# Designing a minibinder for a Pedobacter bacteriocin-protection protein

Target, a bacteriocin-protection protein from Pedobacter (possibly one domain of it): MDHALFKKLLVKPGHRLLLSHPPEDIQSILGAVPKTIELSYRDNHAYDTALAFVRFEEELSSCLETLSATLTPDTILWIAYPKKNSGITTDMNMMGPWDGVKKFNLSPCASVSINDVWTAIRLKPQDQIKPSGLANSSIKNNAYAEFIDIENKQVLLPKDLNKELEKHKEAYHFFMQLAWSHKKEYVLWILTAKQEKTRISRIQKMVELLIQKKKNPSDK

Starting binder: DMATFEELREMYYELAADPDPTLEDYQYLQSLMFEYMQNVDNPANNELFADFFARQEYFIEYHN

Structure prediction before any mutation:
């Protein structure tokens, strides 16, 4: 239970975790620290993972200048900043100063929630973020192939979605007139829901959006 | 060139449909989403990005 945060931060047994400028409540944030993980508050010792707390872009820049001397290609670096509704004054956010970290040869590549107050974003050496097979034609044999036929550009509706659309003929008609890419987006949006409640909510919202003649699930 | 929102959306759905995704797949797509969000005047409180971030967090915690 108390290991969930360390798993999210990719901290493994035997790793040394550097805490840079931690808040006063750091012990509450971390909870019970596994005995196999060594904490450090000083960057003059070796570390495998760094978690640096910042509230402002200027603090981020200063932190990266300091840490740049000790970062290695294998170091895991997280920048923690306050969430919007945390009550902590900050100029950091998801859209924040991440272009500015490119001068350190770093790019943001992950975000995780630490708690109700702090979000962490991982910075990784830019040359280690390489294109994957995502735009690869071999993906046409995907996990949702029953419903998404990439080769023939066709969709088949899951039974629960089809049942709800049949109740709303205007929405159903508009959906059937959509281009392949839009049909695929809607159906994948339904199929990717991890929880039944989310799937049901997305189906209802899809009907509402289609009645409003919205071509994709992200339309407002 | 920066990816468009439509390209990011398609990449996410392709990743979501991948039966054997890797941490590197998530890291790559997230880096592109970060770049997009920094260069768009009306940054999305978009359900797509929120859904992806939650999916990556789950993947990191339970699958890597």
């Amino acid at each position: 239970m108390d290991h969930a945060l360390f798993k999210k931060l990719l901290v493994k047994p035997g790793h040394r975790l550097l805490l840079s400028h931690p808040p006063e409540d750091i012990q509450s944030i971390l909870g019970a620290v596994p005995k196999t993980i060594e904490l450090s508050y000083r960057d003059n010792h070796a570390y495998d993972t760094a978690l640096a707390f910042v509230r402002f872009e200027e603090e981020l820049s200063s932190c990266l200048e300091t840490l740049s001397a000790t970062l290695t290609p294998d170091t895991i670096l997280w920048i923690a900043y306050p969430k919007k509704n945390s009550g902590i004054t900050t100029d950091m956010n998801m859209m924040g100063p991440w272009d500015g970290v490119k001068k350190f040869n770093l790019s943001p590549c992950a975000s995780v929630s630490i708690n109700d107050v702090w979000t962490a974003i991982r910075l990784k050496p830019q040359d280690q973020i390489k294109p994957s097979g995502l735009a690869n034609s071999s993906i046409k044999n995907n996990a949702y192939a029953e419903f998404i036929d990439i080769e023939n550009k066709q969709v088949l509706l899951p039974k629960d979605l089809n049942k709800e659309l049949e109740k709303h003929k205007e929405a159903y008609h508009f959906f059937m007139q959509l281009a392949w890419s839009h049909k695929k987006e809607y159906v994948l949006w339904i199929l990717t829901a991890k929880q039944e409640k989310t799937r049901i909510s997305r189906i209802q919202k899809m009907v509402e959006l289609l009645i409003q003649k919205k071509k994709n699930p992200s339309d407002k | 060139d920066m990816a468009t929102f439509e390209e990011l959306r398609e990449m996410y759905y392709e990743l979501a449909a991948d039966p054997d995704p890797t941490l590197e797949d998530y890291q790559y797509l997230q880096s592109l989403m970060f770049e997009y969000m920094q260069n768009v005047d009306n940054p999305a409180n978009n359900e797509l990005f929120a859904d992806f971030f939650a999916r990556q967090e789950y993947f990191i915690e339970y699958h890597n």

All structures and binding outcomes here are computed estimates, and none has been measured.

## Pro19Val + Glu57His

The binder's Pro19, in a loop, grazes target Ala143. Its Glu57, in helix 3, forms a salt bridge with target Lys8, rests against Val112 and hydrogen-bonds to the Ser113 backbone. How well does this candidate bind?

Result: Probably less well than the starting design, which remains the baseline. No reliable pose emerges. Removing the charge that pairs with Lys8 is a plausible cause, though losing proline's rigidity could also matter.

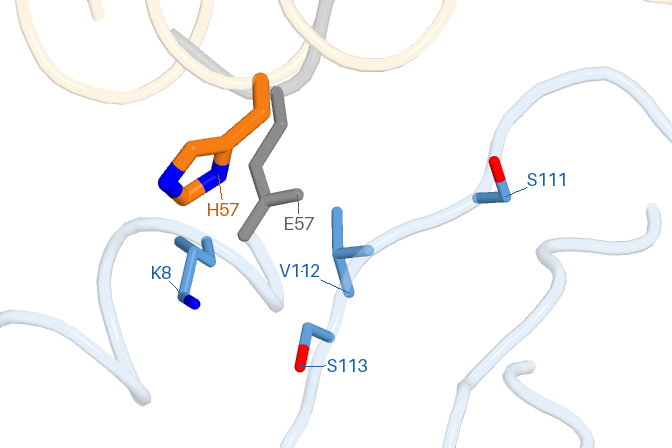
Glu57His overlaid on the earlier pose near target Lys8 and Ser113, with the old side chain gray, the new one orange and target residues blue. Here and below, any dashes link polar atoms that lie close in one sampled model; the text goes by what most predictions agree on, which may be fewer bonds.

## Gln27Glu

Gln27, in the binder's helix 2, touches target Cys109 and hydrogen-bonds to Lys124. Would glutamate bind any differently?

Result: Yes, more strongly by prediction, and this becomes the baseline. Glu27 keeps the Cys109 contact and forms salt bridges with target Arg122 and Lys124. A similarly shaped side chain now complements a positive patch, which likely explains the gain.

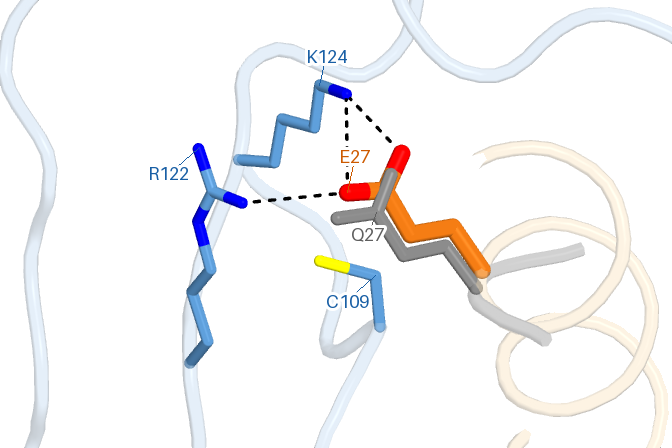
Gln27Glu with target Cys109, Arg122 and Lys124.

## Glu57Thr + Tyr58Glu

The binder's Glu57 pairs with target Lys8, while neighboring Tyr58 lies against target Lys194. Is binding lower or higher after these substitutions?

Result: Lower, as modelled, so the baseline stands. Thr57 still touches Lys8 and hydrogen-bonds to the target's Ser111 backbone, but loses the salt bridge and the Ser113 bond. Glu58's new salt bridge with Lys194 apparently cannot compensate, although the substitutions are not tested separately.

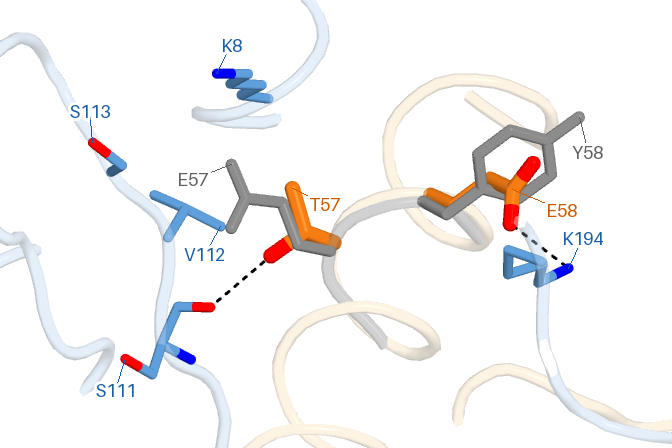
Glu57Thr + Tyr58Glu with target Lys8, Ser111, Ser113 and Lys194.

## Asn45Met

Asn45, in the binder's helix 3, only brushes target Ser218. Does methionine leave the target more firmly bound?

Result: No, less firmly in the prediction, and it is dropped. Met45 finds no lasting partner. Elsewhere, binder Gln56 loses its contacts with target Cys109 and Ala110, while Phe49 and Phe53 gain packing. The effect may be indirect, since local contacts do not explain it.

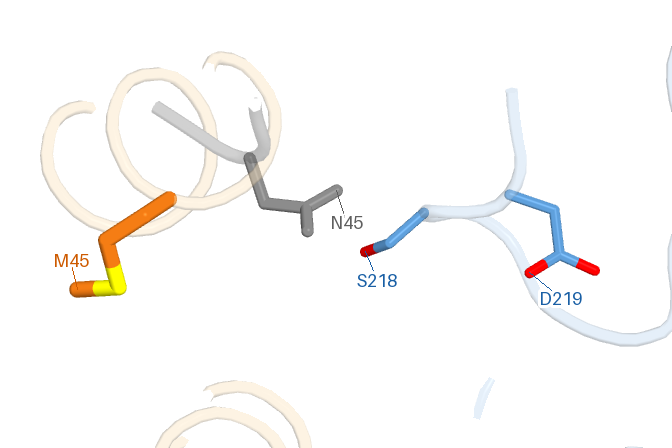
Asn45Met near target Ser218 and Asp219.

## Asp25Ile + Glu47Gln

The binder's Asp25, in helix 2, hydrogen-bonds to target Ser132 and touches Leu134. Glu47, in helix 3, just reaches target Lys205. Does this pair weaken or strengthen binding?

Result: It weakens predicted binding and is set aside. Ile25 touches Ser132 but cannot hydrogen-bond through its side chain, and Gln47 has no stable contact. Either substitution could be responsible.

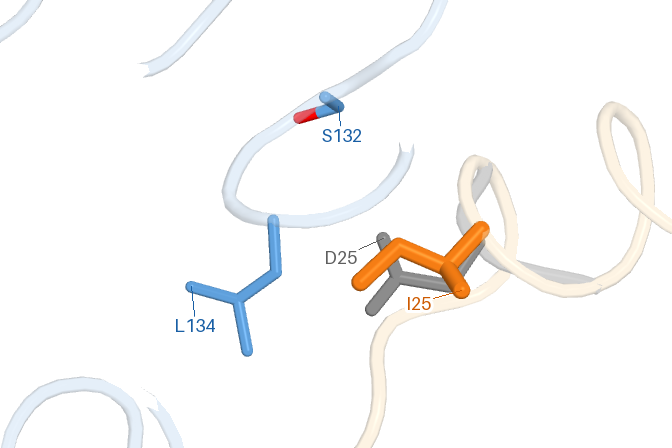
Asp25Ile near target Ser132 and Leu134, with the old binder overlaid on the new pose.

## Glu27Arg + Ser31Thr

In the binder's helix 2, Glu27 pairs with target Arg122 and Lys124, and Ser31 touches target Ile129. Does this candidate gain or lose affinity?

Result: It loses a great deal of predicted affinity, and the baseline stays. No dependable pose is found. Arginine would face two positive side chains, making repulsion the likely problem, though Thr31 may contribute.

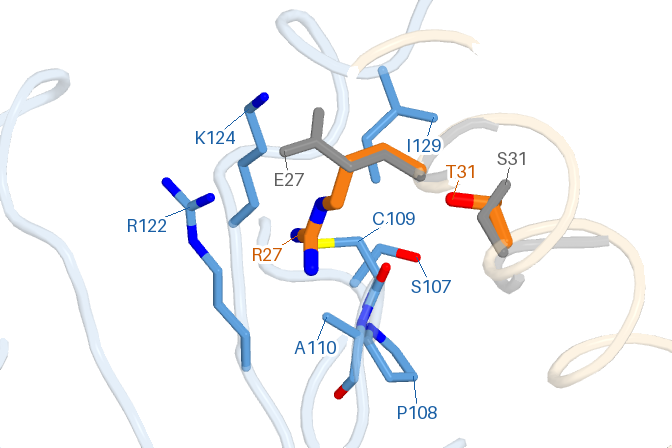
Glu27Arg + Ser31Thr overlaid on the earlier pose near target Arg122, Lys124 and Ile129.

## Glu47Trp

The binder's Glu47 makes only glancing contact with target Lys205. How well does the design bind with tryptophan there?

Result: Probably about as well as before, so the baseline is unchanged. Trp47 settles against target Trp189, but binder Gln30 and Gln38 lose hydrogen bonds to the target. These changes may cancel.

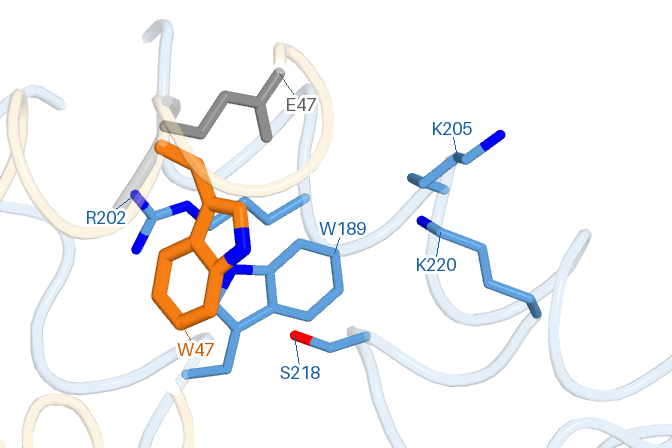
Glu47Trp near target Trp189, Arg202 and Lys205.

## Tyr13Glu

Tyr13, in the binder's helix 1, lies against target Glu185 and Leu188. Would glutamate change binding?

Result: No, essentially not in the model, and tyrosine stays. The pose moves, Glu13 has no consistent partner, and binder Arg9 loses its salt bridge with Glu185. That so little changes suggests these helix 1 contacts are dispensable.

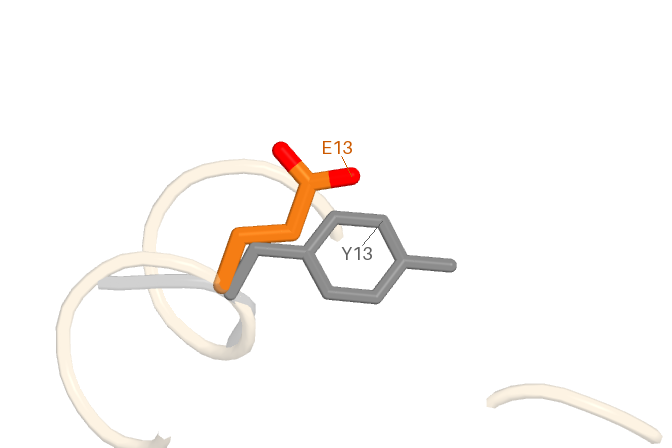
Tyr13Glu, with the old binder overlaid on the new pose and no target residue close enough to draw.

## Ala17Asn + Gln38Leu

The binder's Ala17, in helix 1, nestles against target Ile139, Asn142 and Tyr144, sharing a backbone hydrogen bond with Ala143. Gln38, in helix 2, hydrogen-bonds to the backbone of target Met95, Trp98 and Asp99. Is binding lower or higher with both replaced?

Result: It is predicted to be lower, and neither is kept. The binder repositions, leaving Asn17 against target Ser218. Leu38 touches Trp98 and Asp99 without the hydrogen bonds. Crowding at 17 or lost polarity at 38 could each explain the decline.

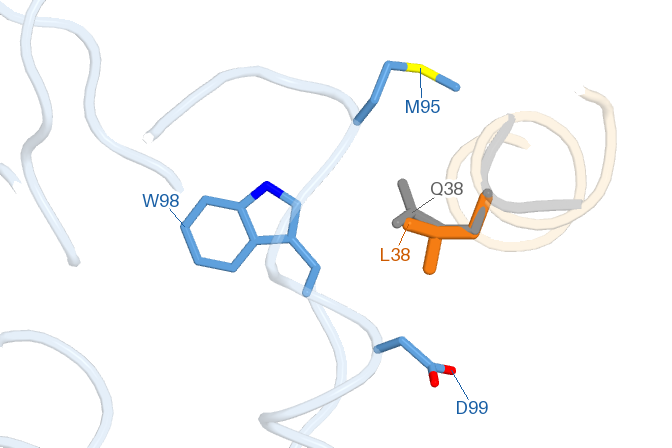
Gln38Leu near target Met95, Trp98 and Asp99, with the old binder overlaid on the new pose.

## Gln30Phe + Glu61Ile

The binder's Gln30, in helix 2, touches target Cys109 and Ala110 and hydrogen-bonds to Ser111. Glu61, in helix 3, contacts target Ala4 and Lys8. Is the target held more firmly after these substitutions?

Result: Yes, far more firmly by prediction, making this the new baseline. Phe30 covers the target strand from Pro108 through Ser111, and Ile61 rests on Lys8. Burying a ring on this largely nonpolar stretch plausibly outweighs the lost hydrogen bond, but the credit belongs to the pair.

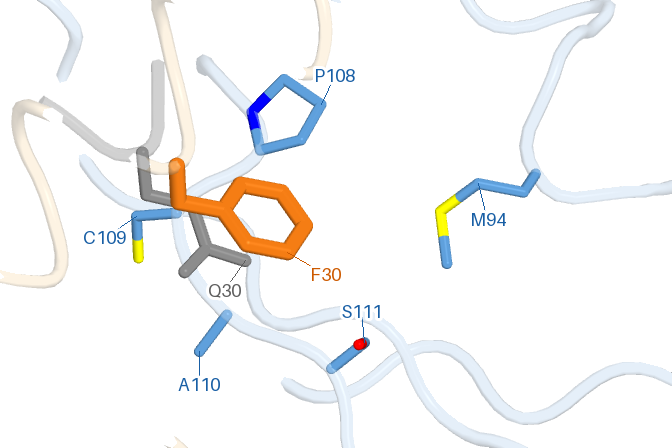
Gln30Phe with target Met94 and Pro108 through Ser111.

## Asp25Asn + Glu27Trp

The binder's Asp25 hydrogen-bonds to target Ser132, and Glu27 forms salt bridges with target Arg122 and Lys124. Do these substitutions weaken or strengthen binding?

Result: Neither; computed binding is steady, and the baseline remains. Asn25 touches Ser132 and Leu134 without the hydrogen bond. Trp27 gives up the salt bridges but spreads over target Leu10, Cys109, Ala110 and Lys124. Broad packing may therefore stand in for charge pairing.

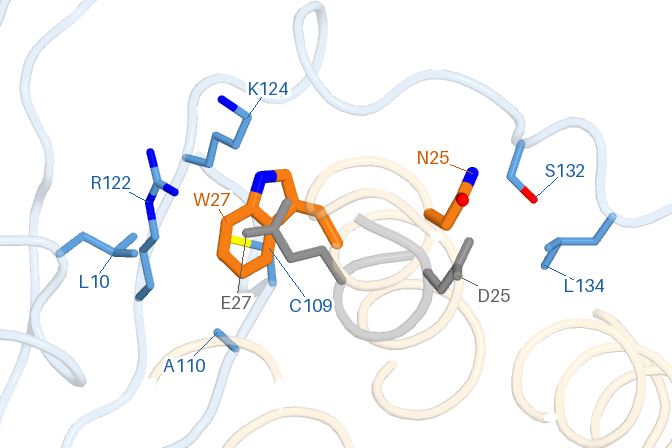
Asp25Asn + Glu27Trp with target Leu10, Cys109, Lys124 and Ser132.

## Glu14Tyr

Glu14, in the binder's helix 1, touches target Ile139. Does tyrosine gain or lose affinity?

Result: Neither; predicted affinity is conserved, and the substitution is not adopted. In an altered pose, Tyr14 meets target Leu134, Ser137 and Ser138, while binder Glu10 loses its salt bridge with target Lys184. Helix 1 seems to trade one set of contacts for another.

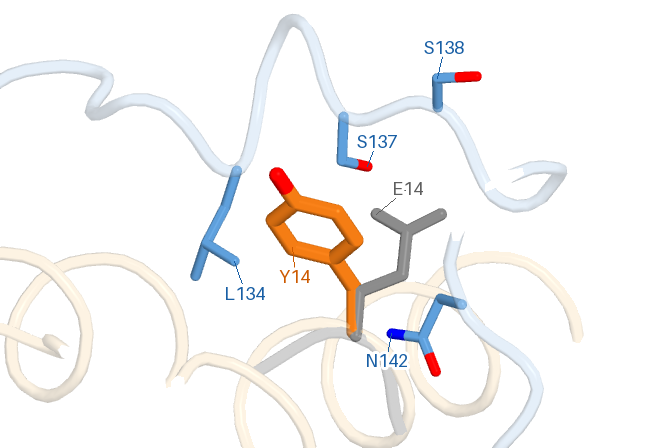
Glu14Tyr near target Leu134, Ser137 and Ser138, with the old binder overlaid on the new pose.

## Phe53Met + Ile60Leu

In the binder's helix 3, Phe53 rests on target Met94, and Ile60 on target Lys8 and Leu10. How well does this candidate bind?

Result: Probably better than before, and it becomes the baseline. Both new residues keep the same partners, and binder Phe49 now also reaches Met94. Flexible methionine may fit more closely, and leucine suits a helix better than isoleucine, but the contacts do not reveal which matters.

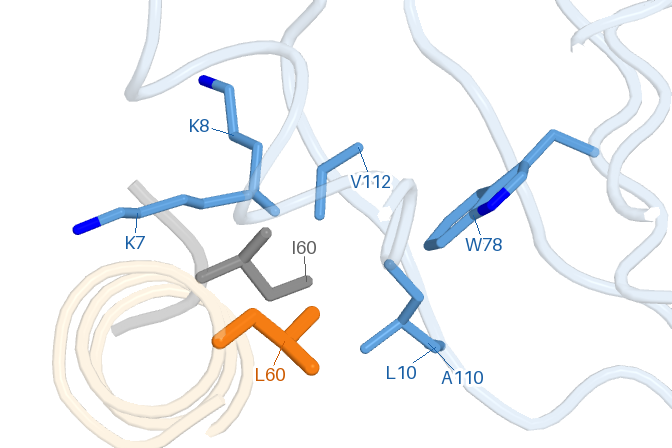
Ile60Leu near target Lys8, Leu10 and Val112.

## Glu24Asp + Ser31Phe

The binder's Glu24, in helix 2, skims target Ser132, and Ser31 touches target Ile129. Would this pair bind any differently?

Result: No, the prediction is essentially level, so the baseline holds. Asp24 grazes target Lys130, and Phe31 reaches target Ser107 and Gln126 as well as Ile129. There appears to be room for a ring, without an evident reward.

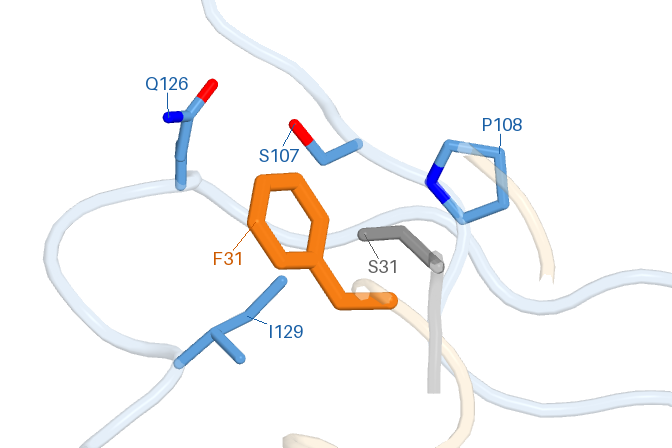
Ser31Phe with target Ser107, Gln126 and Ile129.

## Glu10Gln + Ala16Tyr

In the binder's helix 1, Glu10 pairs with target Lys184 but sits near the like-charged Glu185. Ala16 lightly touches target Tyr144 and Thr192. Is binding lower or higher afterward?

Result: Neither, as computed, and the baseline is retained. The pose changes, bringing Gln10 to target Ile139 and Lys140, while Tyr16 hydrogen-bonds to Glu185 and contacts Leu188. This region appears to accept alternative arrangements.

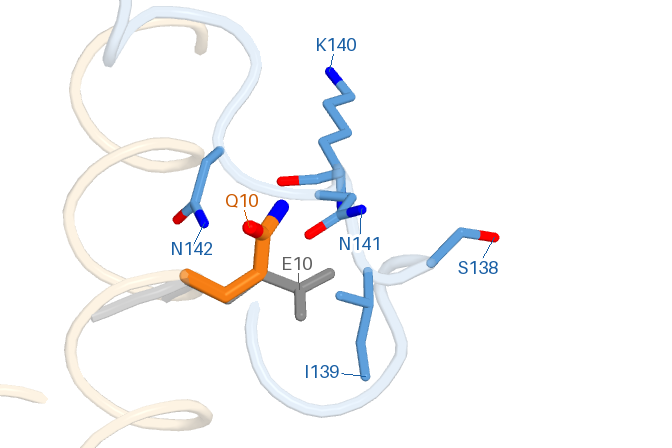
Glu10Gln near target Ile139 and Lys140, with the old binder overlaid on the new pose.

## Arg9Met + Glu14Gln

The binder's Arg9, in helix 1, forms a salt bridge with target Glu185 and hydrogen-bonds to Asn216 and Ser218. Glu14 now only brushes target Leu134. Does replacing them give a firmer hold?

Result: No, the modelled hold is about as firm, and neither is carried forward. Met9 lies against Glu185, and Gln14 against target Ile139. Arg9's polar bonds may be worth little, perhaps because water competes for them.

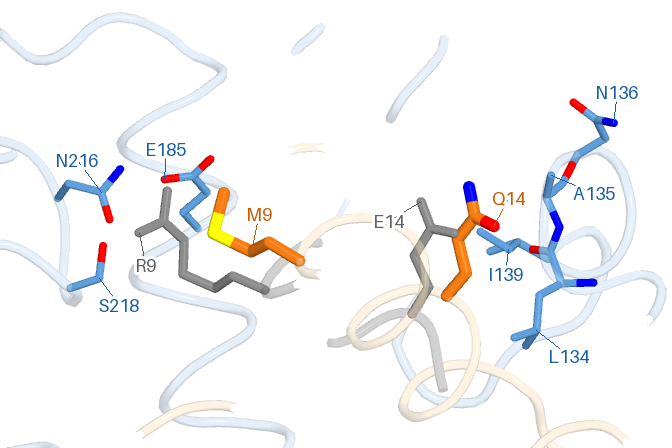
Arg9Met + Glu14Gln with target Leu134, Ile139, Glu185, Asn216 and Ser218.

## What this target wants

The best design carries Gln27Glu + Gln30Phe + Phe53Met + Ile60Leu + Glu61Ile. It has a confidently modelled interface and is predicted to bind far better than the start.

Its sequence: DMATFEELREMYYELAADPDPTLEDYEYLFSLMFEYMQNVDNPANNELFADFMARQEYFLIYHN

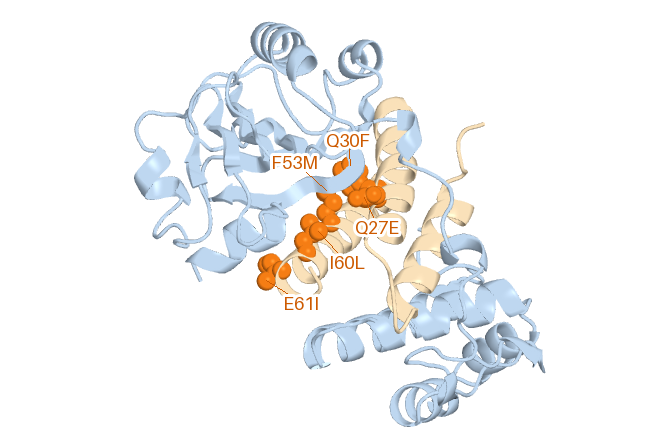
The whole final complex, with the target pale blue, the binder pale orange and side chains that differ from the start as orange spheres.

The predictions favor an interface carried by the binder's helices 2 and 3, with nonpolar side chains at its center. Binder Phe30 covers target Pro108 through Ser111, while Phe34, Met37, Phe49 and Met53 gather around target Met94. Binder Leu60 and Ile61 lie on target Lys8, with Leu60 also reaching Leu10. The gains at these positions come from paired substitutions, so individual contributions remain uncertain.

Around that center, the predictions favor glutamate at binder position 27, facing target Arg122 and Lys124, although a tryptophan-bearing candidate does about as well. They also support keeping Glu57 beside target Lys8 and, tentatively, small Ala17 and hydrogen-bonding Gln38.

They argue against a positive charge at binder position 27, methionine at 45, and the Asp25Ile + Glu47Gln pair. Remodelling the rest of helix 1, or adding rings at 31 or 47, brings new contacts without a predicted gain.